# Refining a minibinder against a Brevibacillus response regulator

This site on a Brevibacillus response regulator poses a mixed chemical problem. An exposed strand offers backbone hydrogen bonds, while the hydrophobic patch beside it is bordered by acidic side chains. A binder has to pair with the strand and cover the patch while accommodating those charges. Every structure here is a computed model, and every binding outcome is a prediction rather than a measurement.

Target sequence: MSTAMLYYLAWHEDDWLDEVLDRFPEINAIVPSVKTFELLAKQRESGEVERAVLVLNAAVEQERCKEFLRLFQEHPQLSADPLYIVGLKPEEEEAWQEAYPHAKIIVITGFAVEFDYDAVLARMEIDLEGAH

Starting minibinder: NRSGRELMKLTKDRYVVTLIKYTDPDDPLPYGNLVTDEDGNVTVYDYPTRGDALRAAFAIARQ

The two are predicted to dock like this:
């Protein structure tokens, strides 16, 4: 029984969202706020959603993203779900990886046109399908 | 009532924005944002590109 859900968490649109929309047929996008965190928590606690993969684009509104992540890490069920953090600048990666050690942080370095989005999206798809 | 496929639902506090791609290939505004408020009222905005629709959807989210 698969009830896994892909959540795309962002305050803005960019190339990452376009790549996600091209790969996945329907997207559950959420603006990551305290109120929307409460929605995610309710969905998990009720059993409506049993597993998720979360993609947080932290390119903007980083303090609000960090507040959401604090709540996420404190939640006993959601904190076990795979979490990707995208949109960070290369110089930000170390601090964010230290603060969120279980997150999969993806930083684009070098020329963006050469970045292999498909490899990252394929990992997300594997996580949605479960432990492989 | 135009025929289309849902691409995305964006949830922000009191609103849900549903992004639709309309199927008519000759449609000059083939992307729609259906904005549903907390009372269930739906307002429709149409755009010439997906990028325009996405920018508008997230502009609501940033308010």
């Amino acid at each position: 029984m698969s009830t896994a859900m892909l959540y795309y968490l962002a305050w803005h649109e960019d190339d990452w969202l376009d790549e996600v929309l091209d790969r996945f047929p329907e997207i559950n996008a959420i603006v990551p706020s305290v109120k929307t965190f409460e929605l995610l928590a309710k969905q998990r606690e009720s059993g409506e959603v049993e597993r998720a993969v979360l993609v947080l684009n932290a390119a903007v509104e980083q303090e609000r993203c960090k507040e959401f992540l604090r709540l996420f890490q404190e939640h006993p069920q959601l904190s076990a779900d795979p979490l990707y953090i995208v949109g960070l600048k290369p110089e930000e990666e170390e601090a964010w990886q230290e603060a969120y050690p279980h997150a999969k942080i993806i930083v684009i370095t070098g020329f963006a046109v050469e970045f292999d989005y498909d490899a990252v999206l394929a990992r997300m798809e594997i996580d949605l399908e479960g432990a492989h | 009532n135009r025929s289309g496929r849902e691409l995305m639902k964006l949830t922000k506090d009191r609103y849900v924005v549903t992004l639709i791609k309309y199927t008519d290939p000759d449609d000059p505004l083939p992307y729609g944002n259906l904005v549903t408020d907390e009372d269930g009222n739906v307002t429709v905005y149409d755009y010439p590109t997906r990028g325009d629709a996405l920018r508008a959807a997230f502009a609501i989210a940033r308010q």

The binder's first strand pairs with target I27, A29 and V31 through the backbones of L7, K9 and T11. Its helix lays L54 and F58 over the patch around target L17. Each step modifies the working design, meaning the best design so far.

Step 1. Under T18V and N33D, predicted binding to the target is far worse. Neither original residue makes steady contact with the target, and the variant cannot be placed reliably. An effect on the binder's own sheet is possible, but the contacts offer no explanation.

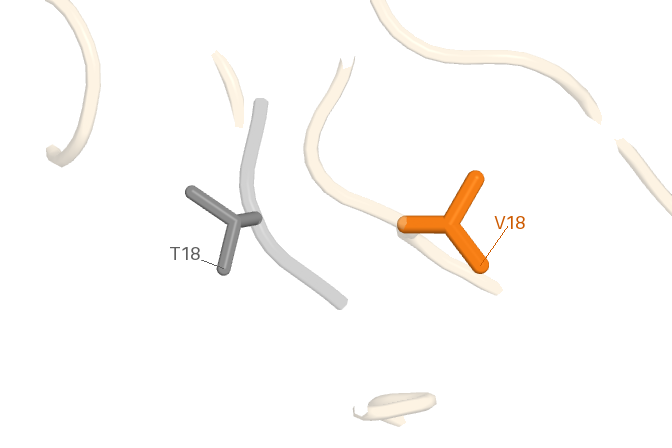
T18V, overlaid on the earlier pose, with the old side chain gray and the new one orange; target residues, blue in close-ups, are too distant to appear. Throughout, dashed lines are the polar contacts of just the one model drawn; the description keeps to bonds found in a majority of the models.

Step 2. With the working design as the baseline, R14M sharply lowers predicted affinity. Binder R14 sits in a loop without a steady target partner, so no lost contact accounts for the variant's failure to settle into a convincing complex.

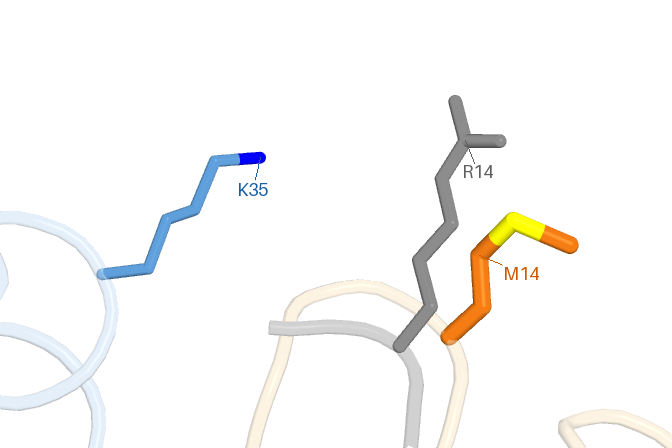
R14M beside target K35.

Step 3. With K9I, the binder's modelled hold on the target loosens greatly. K9 pairs with target I27 and A29 through its backbone, which isoleucine could also do, yet no dependable arrangement emerges. The side chain apparently matters even where the bonds come from the main chain.

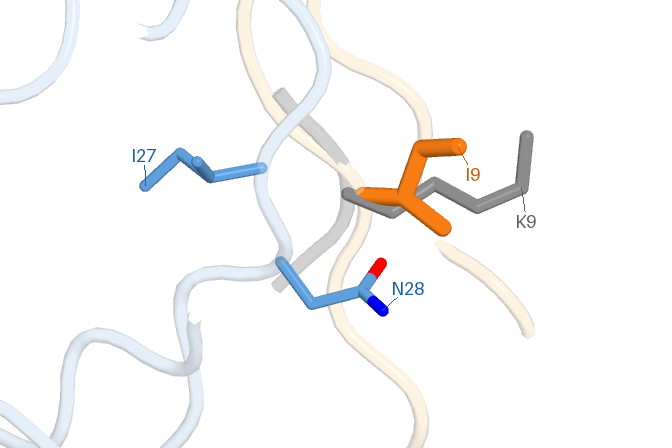
K9I with target I27 and N28.

Step 4. The variant carrying M8F and F58S is predicted to bind far less strongly than the working design. Binder M8 rests against target L17, I27 and A29, while F58 covers target A10 through E13 and L17. The new placement is uncertain. A rigid ring may crowd the first site and serine may leave the second bare, but these effects cannot be separated.

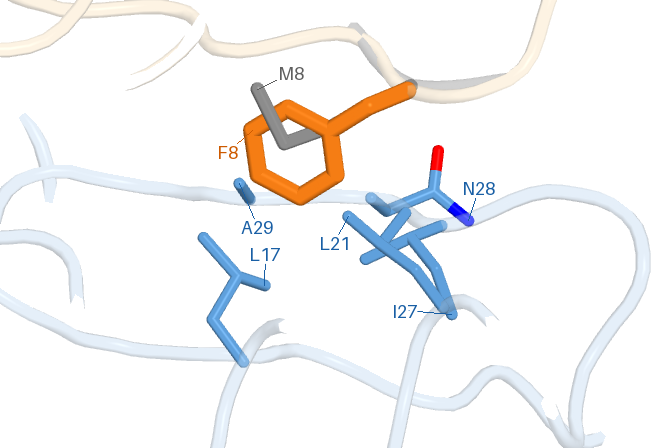
M8F, overlaid on the earlier pose, among target L17, L21, I27 and A29.

Step 5. Under R5I, L54N and A61Y, computed binding is much worse. Originally, binder R5 hydrogen bonds to the target P25 backbone, L54 lies against target E13, L17 and L21, and A61 just grazes target V31. The variant has no well-defined complex. A polar amide among leucines is one plausible cost, as are the lost arginine and the bulky tyrosine.

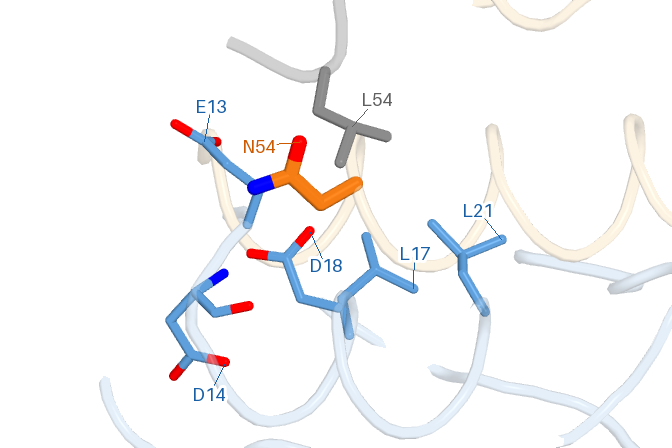
L54N, overlaid on the earlier pose, near target E13, L17 and L21.

Step 6. Relative to the working design, K9N with L54F steeply lowers expected affinity. These replacements alter both the pairing strand and the helix, and the model no longer positions the binder with confidence. Phenylalanine stays hydrophobic but may fit poorly against target L17 and L21, although the asparagine could equally be responsible.

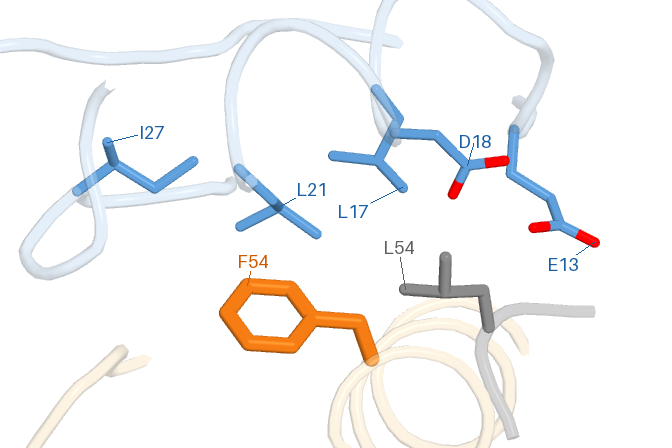
L54F with target E13, L17, L21 and I27.

Step 7. With L10M, L54N and F58I, the predicted hold loosens severely. Binder L10 normally touches target A29 and I30, while L54 and F58 cover the neighboring patch. No trustworthy new contacts emerge, perhaps because so much nonpolar packing is reshaped at once.

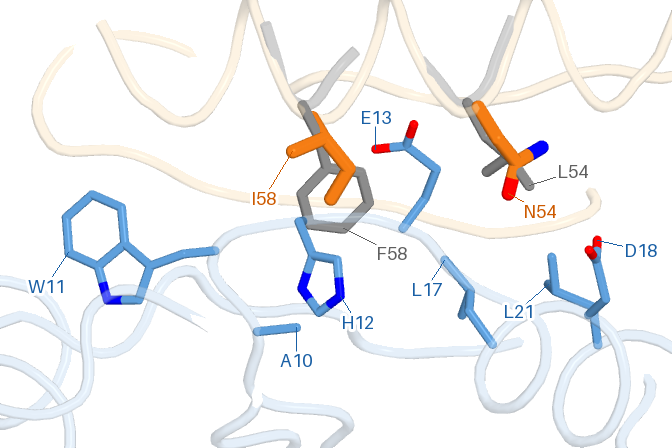
F58I and L54N, overlaid on the earlier pose, facing target A10 through E13, L17 and L21.

Step 8. The K9R and N33L variant seems, in the model, to bind about as strongly as the working design. Binder R9 keeps the backbone bonds to target I27 and A29, and position 33 still has no steady partner. Arginine may pass because, like lysine, it is long and positive. The starting sequence remains the working design.

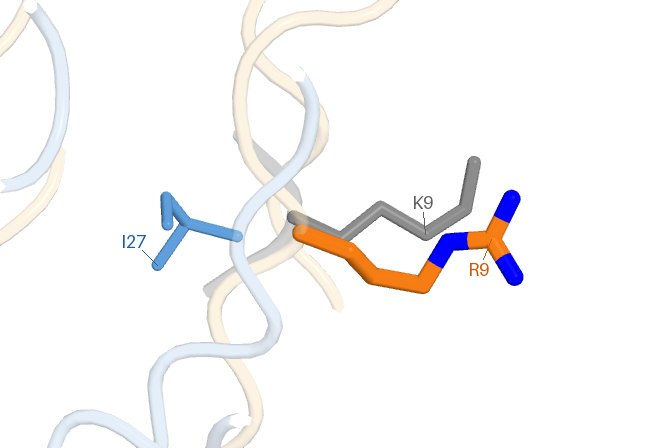
K9R alongside target I27.

Step 9. Under R5Y and R50N, predicted binding is far worse. The replacements remove the arginine that bonds to the target P25 backbone and the one that forms salt bridges with target D18 and D22. Either could matter, and the resulting complex is too uncertain to tell.

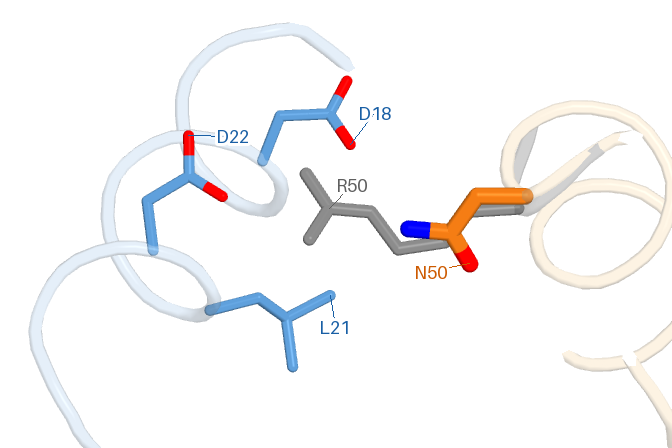
R50N, overlaid on the earlier pose, near target D18, L21 and D22.

Step 10. Against the working design, D13L greatly lowers computed affinity. From its loop, binder D13 hydrogen bonds to target S33 and leans on K35. A leucine side chain cannot make that bond, which may be why the variant finds no reliable position.

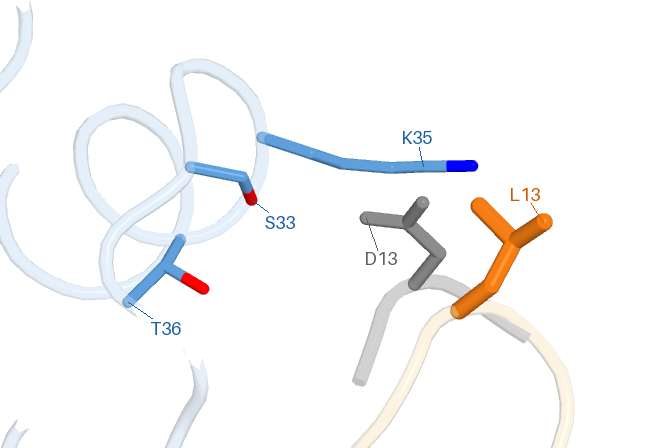
D13L with target S33, K35 and T36.

Step 11. With E6P, the binder's predicted hold tightens. E6, in the first strand, puts a negative charge close to target E26, whereas P6 simply packs against that residue. Relief of repulsion is the likely benefit, and proline may also stiffen the backbone. E6P enters the working design.

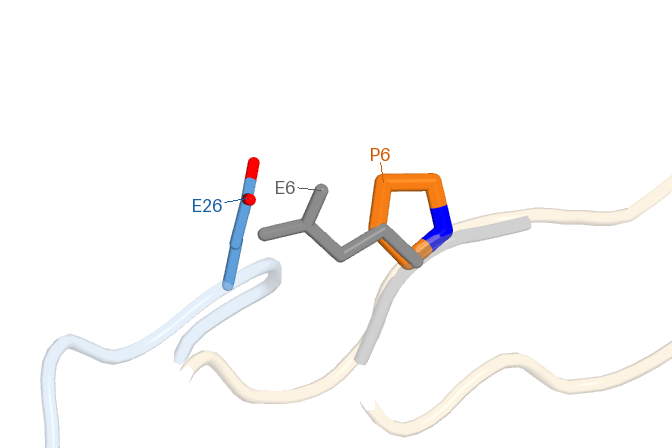
E6P next to target E26.

Step 12. The K12V and F58Y variant is predicted to bind more strongly than the working design. V12 keeps the loop's contact with target V31, and Y58 covers the same residues as phenylalanine did. Binder L10 and A61 now also pack against target V31. A snugger fit may explain the gain, though neither replacement can be credited alone. Both are carried forward.

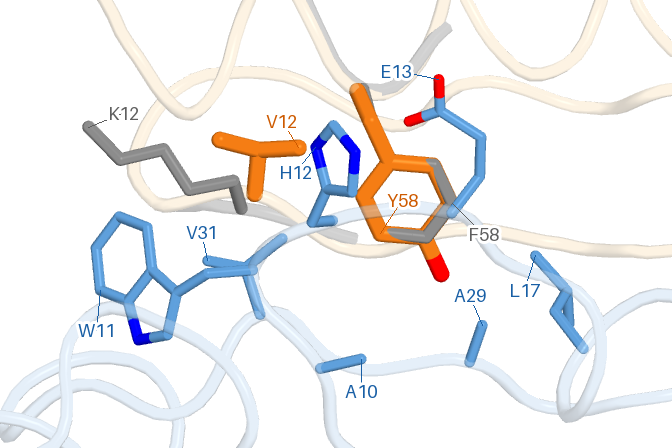
F58Y and K12V with target A10 through E13, L17 and V31.

Step 13. Under P6R, M8L and R55D, modelled binding is much worse. R6 gains a salt bridge to target E26, and L8 adds contact with target L21. However, D55 places a negative charge beside target E13, where R55 used to pack. Binder R62 also loses a salt bridge to that glutamate, and A61 leaves target V31. Repulsion plausibly outweighs the new contacts, but no variant isolates it.

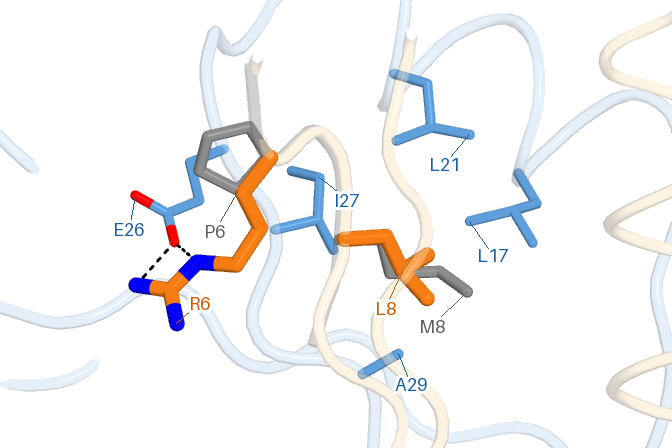
M8L and P6R with target L17, L21, E26, I27 and A29.

Step 14. With the working design as the baseline, L7R, K9R and V12S raise predicted affinity. R7 retains the strand pairing with target I27, adds hydrogen bonds to the backbone of target L21, F24 and P25, and rests against P25. Arginine suits such a site because its long side chain can donate to several carbonyls. R9 and S12 keep their predecessors' contacts. Binder R62 gains packing with target W11 and H12, while L10 and A61 lose theirs with target V31. R7 is the likeliest contributor, though it is not tested alone, and all three replacements join the working design.

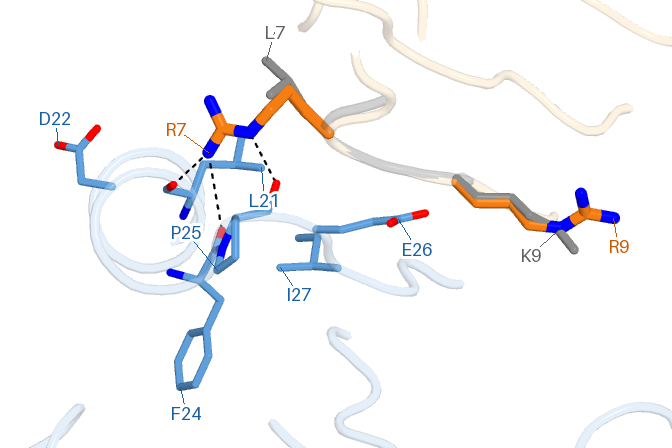
L7R and K9R near target L21, F24, P25 and I27.

Step 15. With P6N and R50L, the computed hold is essentially unchanged. N6 still touches target E26, but L50 gives up the salt bridges to target D18 and D22 and the packing with L21. Binder R7 also loses some contacts. These bridges may be worth little, perhaps because water competes for them, or N6 may compensate. Neither replacement is kept.

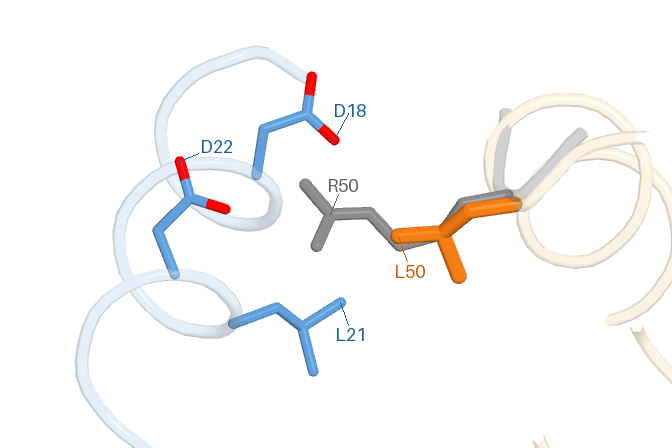
R50L opposite target D18, L21 and D22.

Step 16. The L10F variant is expected to bind far less strongly than the working design. The ring keeps contact with target A29 but trades I30 for V31. Binder M8 loses target L17, and R62 loses its packing with target W11 and its hydrogen bond to H12. The larger side chain seems to unsettle the interface well beyond its own position.

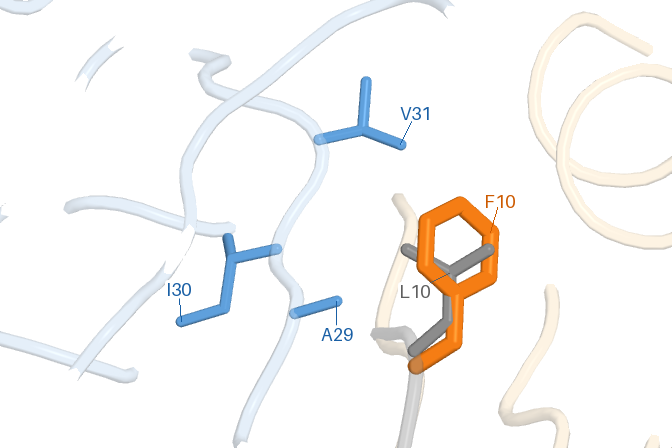
L10F against target A29, I30 and V31.

Step 17. Under L10F and Y58P, predicted binding is far worse. F10 now reaches target A29, I30 and V31, but P58 touches only target H12 and E13, abandoning A10, W11 and L17. Binder P6, R7 and R50 also lose contacts. Proline probably disturbs the helix, yet L10F is already costly alone, so proline's share is unknown.

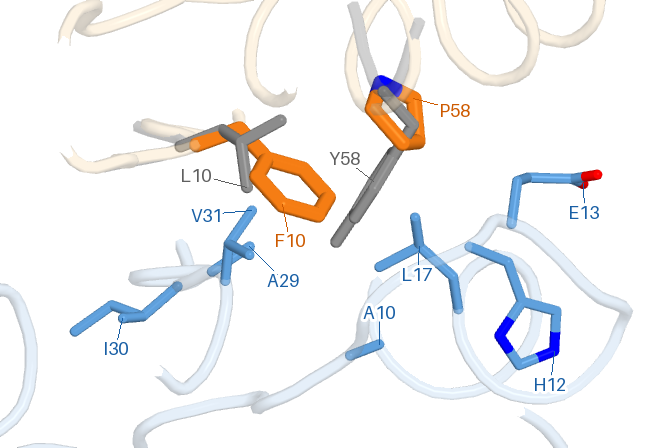
Y58P and L10F with target A10, H12, E13, L17 and A29 through V31.

The best design overall comes from step 14. It carries E6P, L7R, K9R, K12S and F58Y relative to the start, and is predicted to bind far better, with a confidently modelled interface.

Final sequence: NRSGRPRMRLTSDRYVVTLIKYTDPDDPLPYGNLVTDEDGNVTVYDYPTRGDALRAAYAIARQ

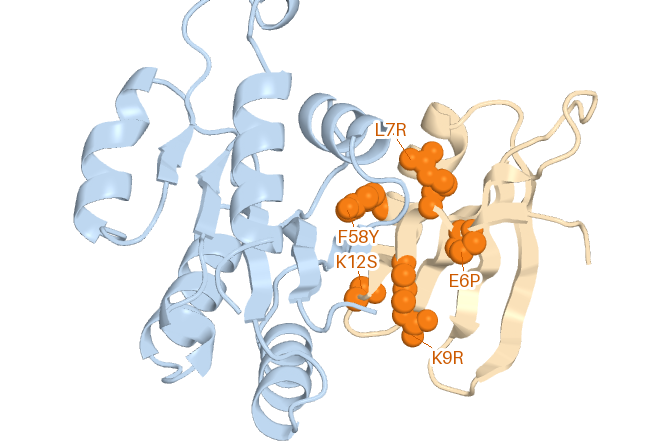
The final complex, with the target pale blue, the binder pale orange and side chains that differ from the start shown as orange spheres.

The predictions favor a binder whose positions 7, 9 and 11 pair with the target strand from I27 to V31. Along this binder strand, they prefer a neutral residue at 6, arginine at 7 to reach the target backbone, and lysine or arginine at 9. Methionine at 8 and leucine at 10 supply nonpolar packing. In the following loop, position 12 accepts varied side chains, while 13 favors an aspartate that bonds to target S33.

On the binder helix, the favored designs cover the patch around target L17 with leucine at 54 and an aromatic ring at 58, although this evidence comes from combined replacements. They keep arginines at 55 and 62 beside target E13, whereas the salt bridges from 50 appear more negotiable. The predictions argue against acidic side chains facing target E13 or E26, isoleucine at binder position 9 and phenylalanine at 10. They also warn against assuming that a residue without steady target contacts, such as binder R14, is free to change.